The binder covers a surface of small ribosomal subunit protein bS16 from Ureaplasma parvum serovar 3 where strands bearing hydrophobic side chains lie between a largely polar helix face and a lysine-rich loop. The starting design is a 90-residue minibinder that meets this surface mainly through its first helix.

Target sequence: MKILVKIRLTRVGTHKKPFFRIVVMDAKTKANGAYIENLGHYDPVLGQVVLKKEAILAQLQNGAQPSETVKNILSQEGIWKEFIALKDANKKRKAALSKAK

Starting binder sequence: GEESEEEREEREQEEQDYIEMTGLVYFLLNRLNRLRRELRELERSGEGDSEEARRIRREIRSTRRRLRRAARRFARRFGPSDFIKEVLRQ

A model of the two together, with the target as the first chain:
């Protein structure tokens, strides 16, 4: 069963000037289809990464699956570590609530 | 004849894989170049034997291995371009 949304690269710009957008897409959406949300961009020529951190964290918490390249970008920018910390905090909170009952 | 639904899905997946694998090679190359620049700064400042310099050297080795692997995967799947050939010389 296919779930879900993916966080992946799309390519924009000219064939000589690579430029990538980082987007949320339905897993069934075609490569050039409409994306659900723009999460930022990666300019490999300038070496620049621009990320919408809060939107990315929200999508990851909702189960969006990043591609290998996106995960590498998120790890470098510290967002993956922050996601894991939020996930662990939520797990502890849920466990504490269950014990209180 | 006309392209089947399965043939179109395969072509679109190939296009997406090309985008992702190209993006990974660029990203790792940029990371490698940044790490090398940071190491040169530490060496220039006399901190070439520091714990930070040693950490960066380990990260350079790891990043170079990952870059070469990504470039080889690309070359195997899509054939080597001039860019990929240059990356494999790193």
């Amino acid at each position: 069963m296919k779930i879900l949304v993916k966080i992946r690269l799309t390519r924009v710009g000219t064939h000589k000037k690579p430029f990538f957008r980082i987007v949320v897409m339905d897993a069934k959406t075609k490569a050039n289809g409409a994306y659900i949300e723009n999460l930022g961009h990666y300019d490999p020529v300038l070496g620049q990464v621009v990320l919408k951190k809060e939107a990315i964290l929200a999508q990851l918490q909702n189960g969006a699956q990043p591609s290998e390249t996106v995960k590498n970008i998120l790890s470098q920018e510290g967002i993956w570590k922050e996601f894991i910390a939020l996930k662990d905090a939520n797990k502890k909170r849920k466990a504490a609530l269950s014990k209180a009952k | 004849g006309e392209e089947s639904e399965e043939e179109r899905e395969e072509r679109e997946q190939e296009e997406q894989d090309y985008i992702e694998m190209t993006g990974l090679v660029y990203f790792l190359l940029n990371r490698l170049n940044r790490l090398r620049r940071e190491l040169r700064e530490l060496e220039r400042s006399g901190e070439g034997d520091s714990e930070e310099a040693r950490r960066i050297r380990r990260e350079i080795r790891s990043t170079r291995r990952r870059l070469r692997r990504a470039a080889r995967r690309f070359a195997r799947r899509f054939g080597p371009s001039d860019f990929i050939k240059e990356v494999l010389r790193q």

All structures and effects on binding described here are computed, not measured. Each step makes substitutions in the parent sequence, meaning the best binder so far, and is compared with it.

## Step 1: E20L and R34Q

E20L with R34Q is predicted to impair binding severely. In the parent, binder E20 hydrogen bonds to target S67, T69 and the L9 backbone, while binder R34 bonds to target Q76. The variant cannot be placed reliably on the target. Leucine's inability to form side-chain hydrogen bonds is a plausible cause, although R34Q may contribute.

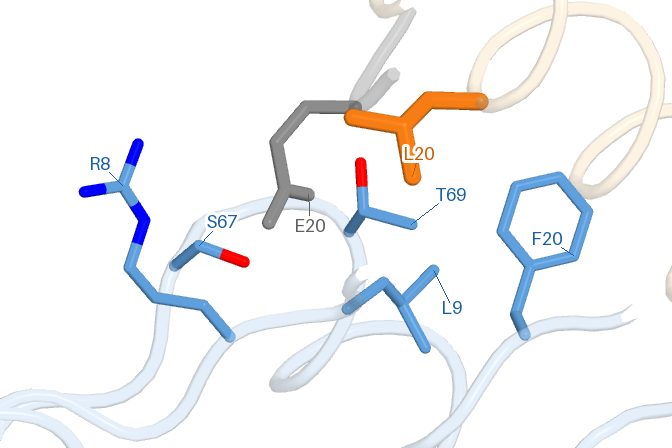
E20L near target L9, S67 and T69, with the old side chain in gray, the new one in orange and target residues in blue. Dashes in these pictures mark polar contacts in a single prediction; only those that persist from model to model count as bonds in the text.

## Step 2: N30E

With N30E, computed binding goes up slightly. Binder N30 hydrogen bonds to target Y42 and the P44 backbone, whereas the glutamate rests against target G47. This exchange does not readily explain the gain. N30E is carried forward.

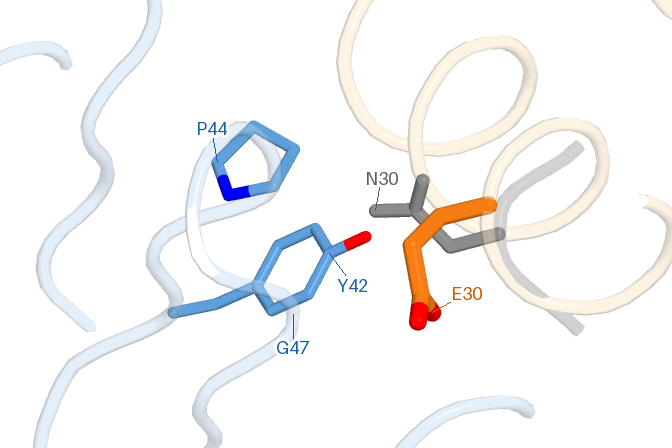
N30E beside target Y42, P44 and G47.

## Step 3: N33R

N33R leaves predicted affinity essentially unchanged. Neither side chain makes lasting contact with the target. Shifts elsewhere, including a new salt bridge between binder E9 and target K30, bring no net benefit, and the substitution is not kept.

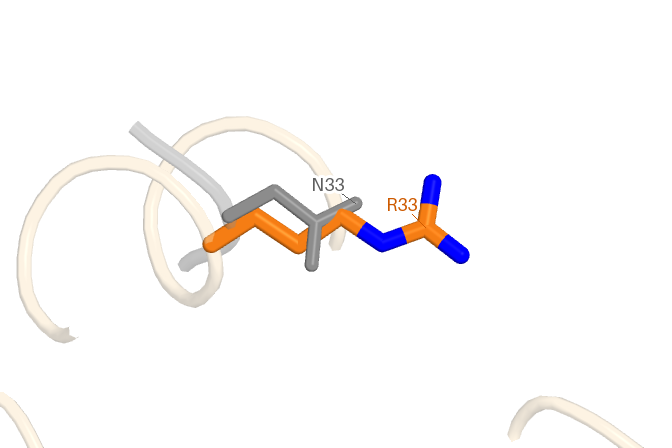
N33R, with no target residue close enough to be drawn.

## Step 4: Y26M

Predicted affinity decreases slightly with Y26M. Methionine touches the same target residues as tyrosine, P18, F20 and P44, but a flexible chain may fit these rings less well than a flat aromatic group. Binder R34 also loses its hydrogen bond to target Q76. The parent sequence keeps Y26.

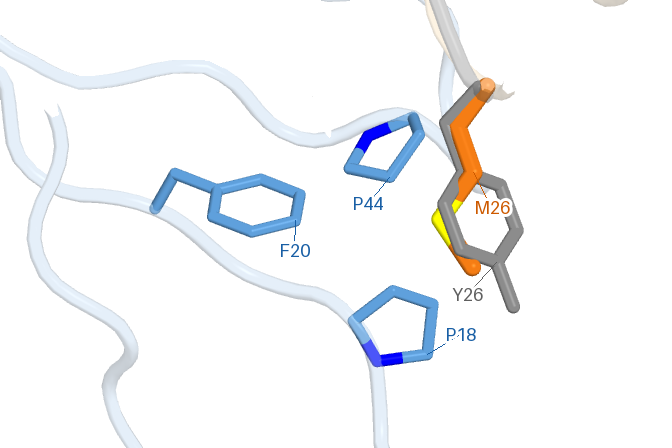
Y26M against target P18, F20 and P44.

## Step 5: E12M and E20Y

When E12M and E20Y are combined, computed binding goes down sharply. No dependable bound arrangement emerges. Binder E12 only grazes target A31 in the parent, so the likelier cause is the exchange of binder E20, with its hydrogen bond network, for a bulky ring. The two effects are not separated.

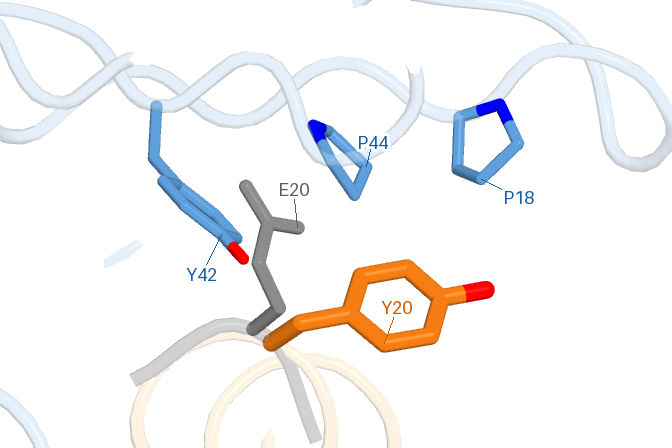
E20Y near target P18, Y42 and P44, with the old binder laid onto the new pose.

## Step 6: Q16R and G23A

Q16R together with G23A is predicted to improve binding. Binder Q16 lies against target R8 and hydrogen bonds to the target L9 backbone. Arginine stays against target R8 despite their like charges, touches target A31 and bonds instead to the backbone of target T29 in the loop.

Binder G23 is only in marginal contact, whereas alanine meets target F20, perhaps filling a small gap with its methyl group. Either substitution could supply the gain, and both enter the parent sequence.

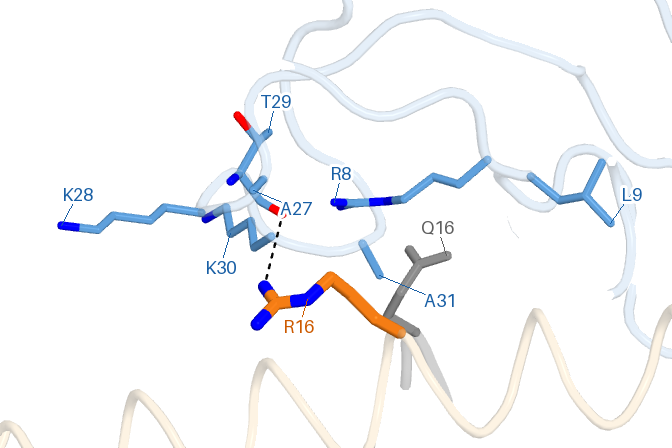
Q16R among target R8, L9 and the loop from A27 to A31.

## Step 7: I19V, L24H and R66H

Predicted affinity increases with I19V, L24H and R66H. Binder I19 sits against target L9, T10, R11 and F20, while the smaller valine only skims the surface. At binder position 24, leucine's contacts with target T69 and N72 give way to contact with target E68 and a backbone hydrogen bond to target T69. Binder H66 lacks the arginine's bond to target N72.

Elsewhere, binder R16 gains a hydrogen bond to the target K28 backbone, and binder E20 loses its hold on target L9. The helix may be settling differently, but these mixed changes identify no single cause. All three substitutions are carried forward.

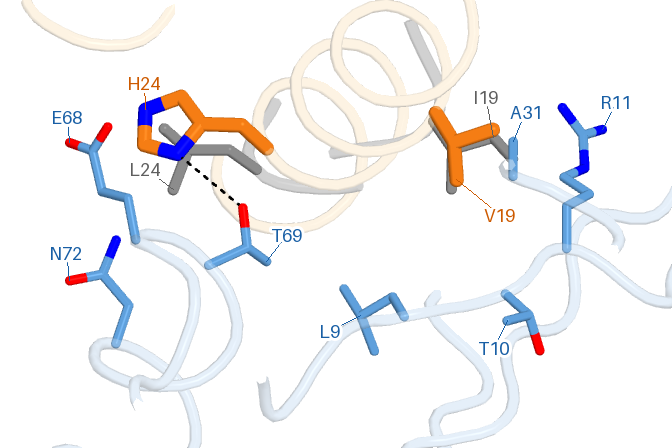
I19V and L24H with target L9, T10, R11, E68, T69 and N72.

## Step 8: V19T and N33R

V19T with N33R is predicted to impair binding. Threonine gains contact with target F20, but binder Y26 loses contact with that ring and binder R16 releases target K28. Binder position 33 again has no stable partner. Since N33R alone is neutral in step 3, the polar hydroxyl near a hydrophobic patch is the more probable liability.

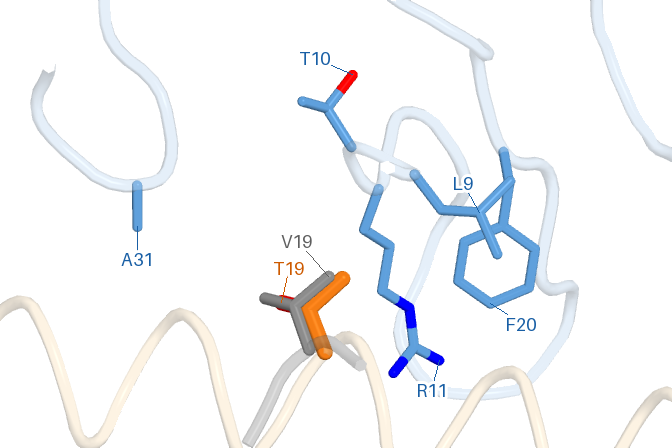
V19T near target L9, T10, R11, F20 and A31.

## Step 9: E15M and R34N

Computed binding goes down steeply with E15M and R34N. Binder position 15 remains at the fringe of the interface near target A31. The short asparagine loses the hydrogen bond from binder R34 to target Q76, and binder R16 loses its bonds to the target K28 and T29 backbone. The bond to target Q76 also disappears in step 4 at little cost, so its loss alone probably does not explain this drop.

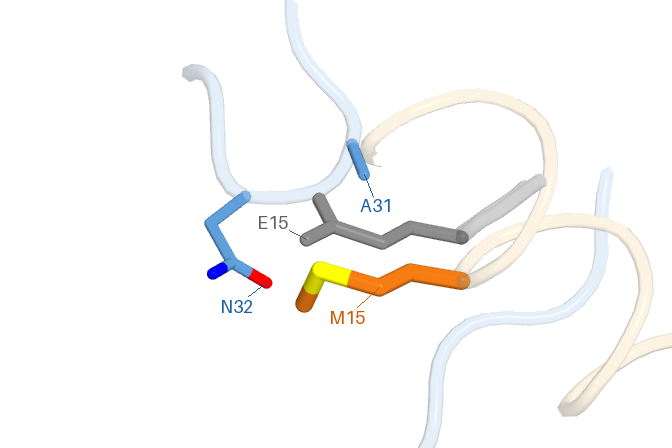
E15M beside target A31 and N32.

## Step 10: A23Q, Y26F and E30H

With A23Q, Y26F and E30H, predicted affinity decreases greatly. In the parent, binder A23 fits against target L9 and F20, and binder Y26 covers target P18, F20 and P44. Binder E30 now hydrogen bonds to target Y42 and touches target P44 and G47. The variant's placement is too uncertain to assign contacts. Glutamine may crowd the alanine's site, though the other substitutions could also be responsible.

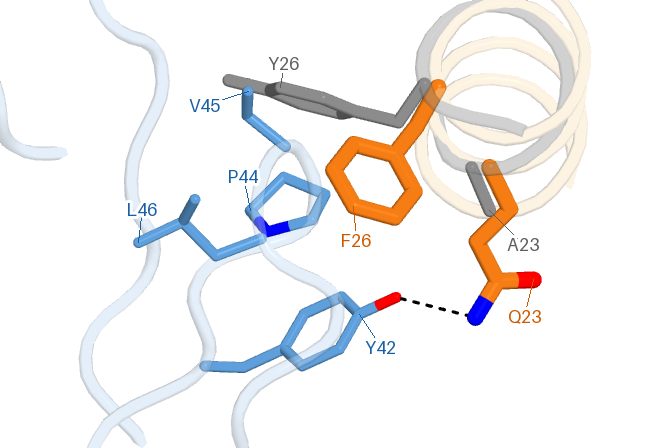
Y26F and A23Q near target Y42, P44, V45 and L46, with the old binder laid onto the new pose.

## Step 11: E20L, A23L and R34T

The combination of E20L, A23L and R34T is predicted to impair binding severely. It removes the side chains that hydrogen bond to target S67, T69 and Q76, and adds bulk where alanine meets target L9 and F20. No reliable complex results, and both lost polar contacts and crowding are plausible reasons.

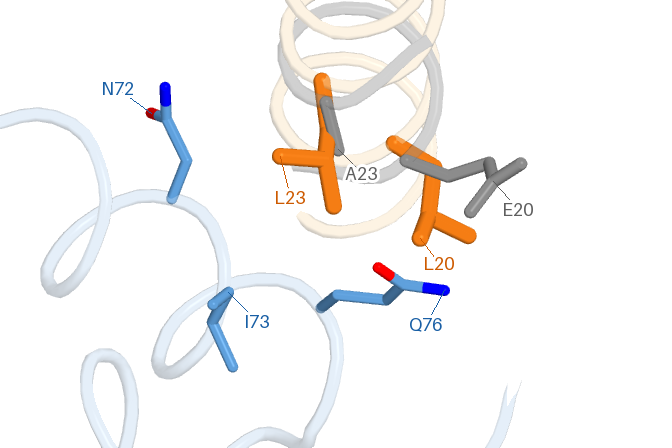
E20L and A23L near target N72, I73 and Q76, with the old binder laid onto the new pose.

## Step 12: R16Q and Y26M

Predicted affinity decreases sharply when R16Q accompanies Y26M. Glutamine returns to the target L9 backbone, giving up arginine's bonds to the target K28 and T29 backbone. Methionine keeps tyrosine's partners, but binder E30 loses target Y42 and P44. Y26M alone costs little in an earlier parent, which suggests that R16Q, or its combination with Y26M, accounts for much of the decline.

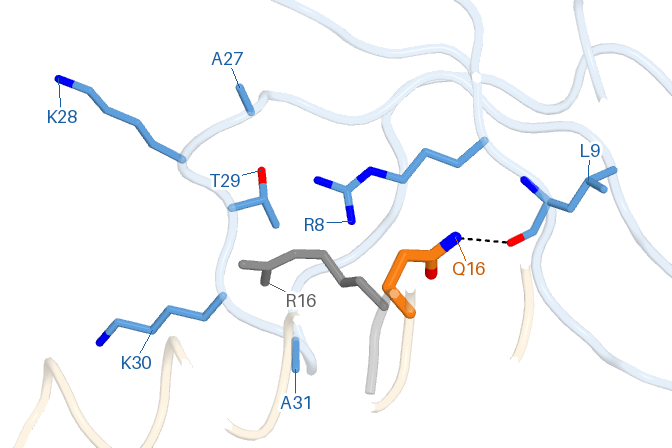
R16Q with target R8, L9, K28, T29 and A31.

## Step 13: R16Y

Computed binding goes down with R16Y. Tyrosine lies against target R8, M25, K30 and A31, and hydrogen bonds to target R8 and the T29 and K30 backbone. However, it lacks arginine's contacts with target K28, and binder H24 loses its backbone bond to target T69. The new contacts apparently do not make up for those lost.

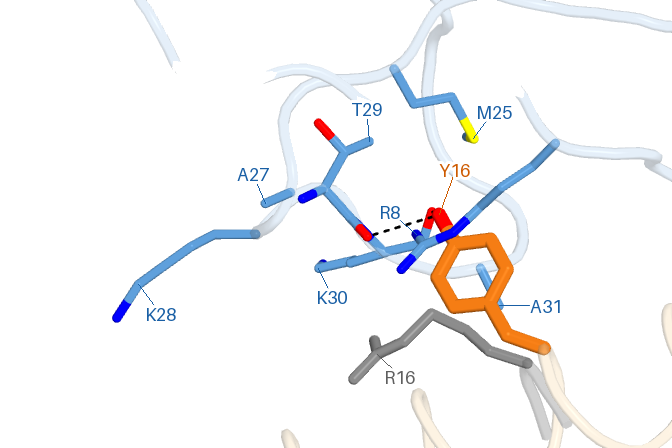
R16Y among target R8, M25 and the loop from A27 to A31.

## Step 14: H24N and F27L

H24N with F27L is predicted to impair binding greatly. Binder F27 spans target Y42, T69, N72, I73 and Q76, of which leucine retains only Y42 and I73. Binder N24 touches target T69 in place of E68, and binder E20 loses its bond to the target T69 backbone. Reduced coverage of the target helix without the aromatic ring is a likely cause, although F27L is not tested alone.

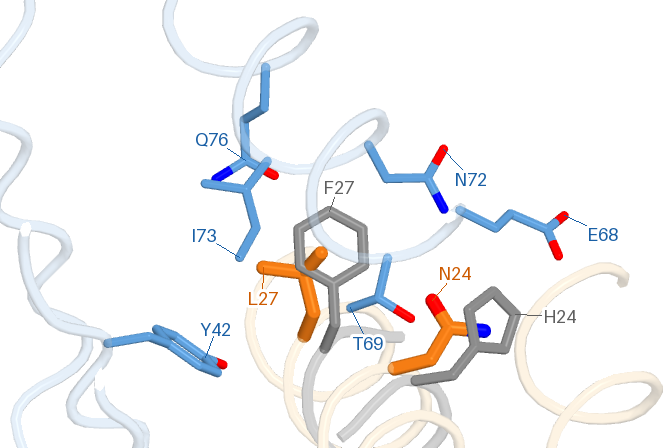
F27L and H24N against target Y42, E68, T69, N72, I73 and Q76.

## Step 15: R16L

With R16L, predicted affinity decreases. Leucine keeps only the contact with target R8 and has no side-chain donor for the target K28 and T29 backbone. Like glutamine and tyrosine, it removes the like-charge pairing without a net benefit, suggesting that arginine's reach into the loop outweighs any repulsion.

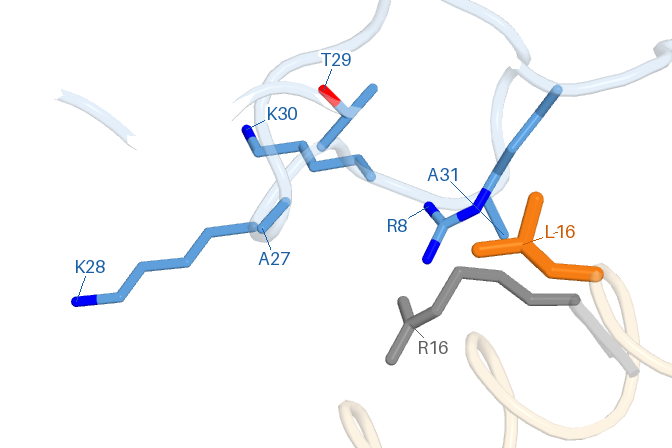
R16L beside target R8, K28, T29 and A31.

## Step 16: V19Y, A23W and H24N

Computed binding goes down drastically with V19Y, A23W and H24N. Two large rings replace small side chains near target L9, and the histidine against target E68 is removed. The model finds no convincing way to seat this variant. The rings may hold the binder helix away from the strands, but a contribution from H24N cannot be excluded.

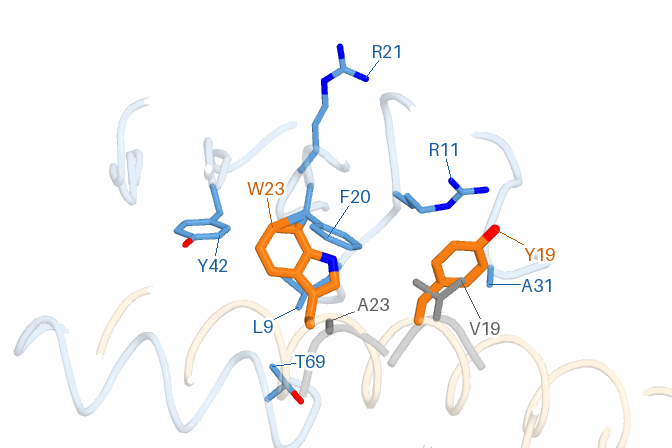
A23W and V19Y near target L9, R11, F20, Y42 and T69.

## Step 17: H24L

The reversion H24L has no appreciable effect on computed binding. Leucine lies against target E68, T69 and N72, which may offset the loss of the backbone hydrogen bond to target T69. This suggests that the gain in step 7 does not depend on histidine here. The parent sequence keeps H24.

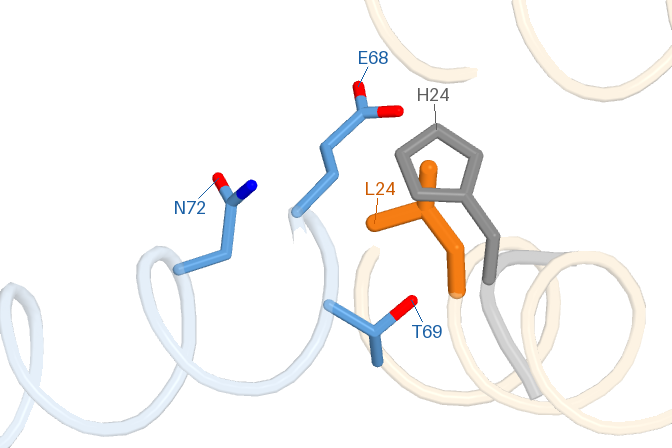
H24L beside target E68, T69 and N72.

## Step 18: E12S and Y26V

Predicted affinity decreases greatly with E12S and Y26V. Binder position 12 shifts from target K30 to A31. Valine keeps contact with target P44 but not with P18 or F20, and binder R16 loses its hydrogen bonds to the loop. A short, branched side chain probably cannot span the tyrosine's patch, although the effect of E12S is not separated.

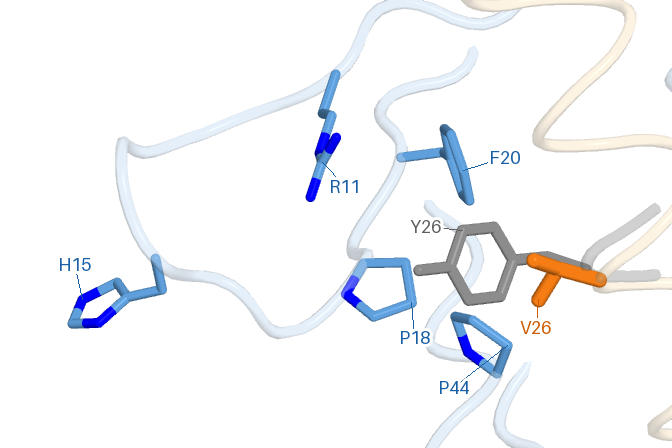
Y26V near target P18, F20 and P44.

## The resulting design

The best design is the parent sequence established in step 7, carrying Q16R, I19V, G23A, L24H, N30E and R66H. Its predicted binding is far better than that of the starting design, and its interface is modelled with confidence.

Final binder sequence: GEESEEEREEREQEERDYVEMTAHVYFLLERLNRLRRELRELERSGEGDSEEARRIRREIRSTRRHLRRAARRFARRFGPSDFIKEVLRQ

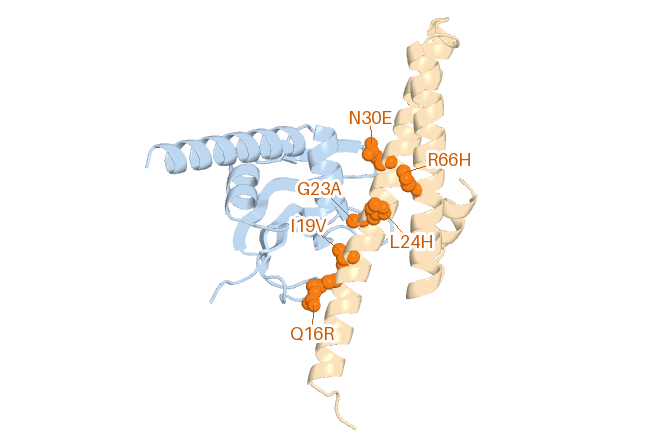
The whole final complex, with the target in pale blue, the binder in pale orange and side chains that differ from the start as orange spheres.

## What the target wants from a binder

The predictions favor a helix with polar anchors around a closely fitted hydrophobic center. At binder position 16 they prefer arginine, which reaches the backbone of target K28 and T29, over tyrosine, leucine and probably glutamine. At position 20 they favor glutamate, hydrogen bonded to target S67 and T69. Every variant that replaces it fares far worse, though each also carries other substitutions.

Aromatic side chains appear best at binder positions 26 and 27, with tyrosine covering target P18, F20 and P44, and phenylalanine bridging target Y42 and the target helix. Small nonpolar residues, valine and alanine, suit positions 19 and 23 over the strands. Glutamate is slightly preferred to asparagine at position 30, and binder R34 seems worth retaining opposite target Q76. Position 24 accepts histidine or leucine, while arginine at position 33 offers no advantage.

Largely on the evidence of combined substitutions, the predictions disfavor hydrophobic replacements at binder position 20, bulk at 23, a polar or very large residue at 19, and shorter side chains at 26, 27 and 34.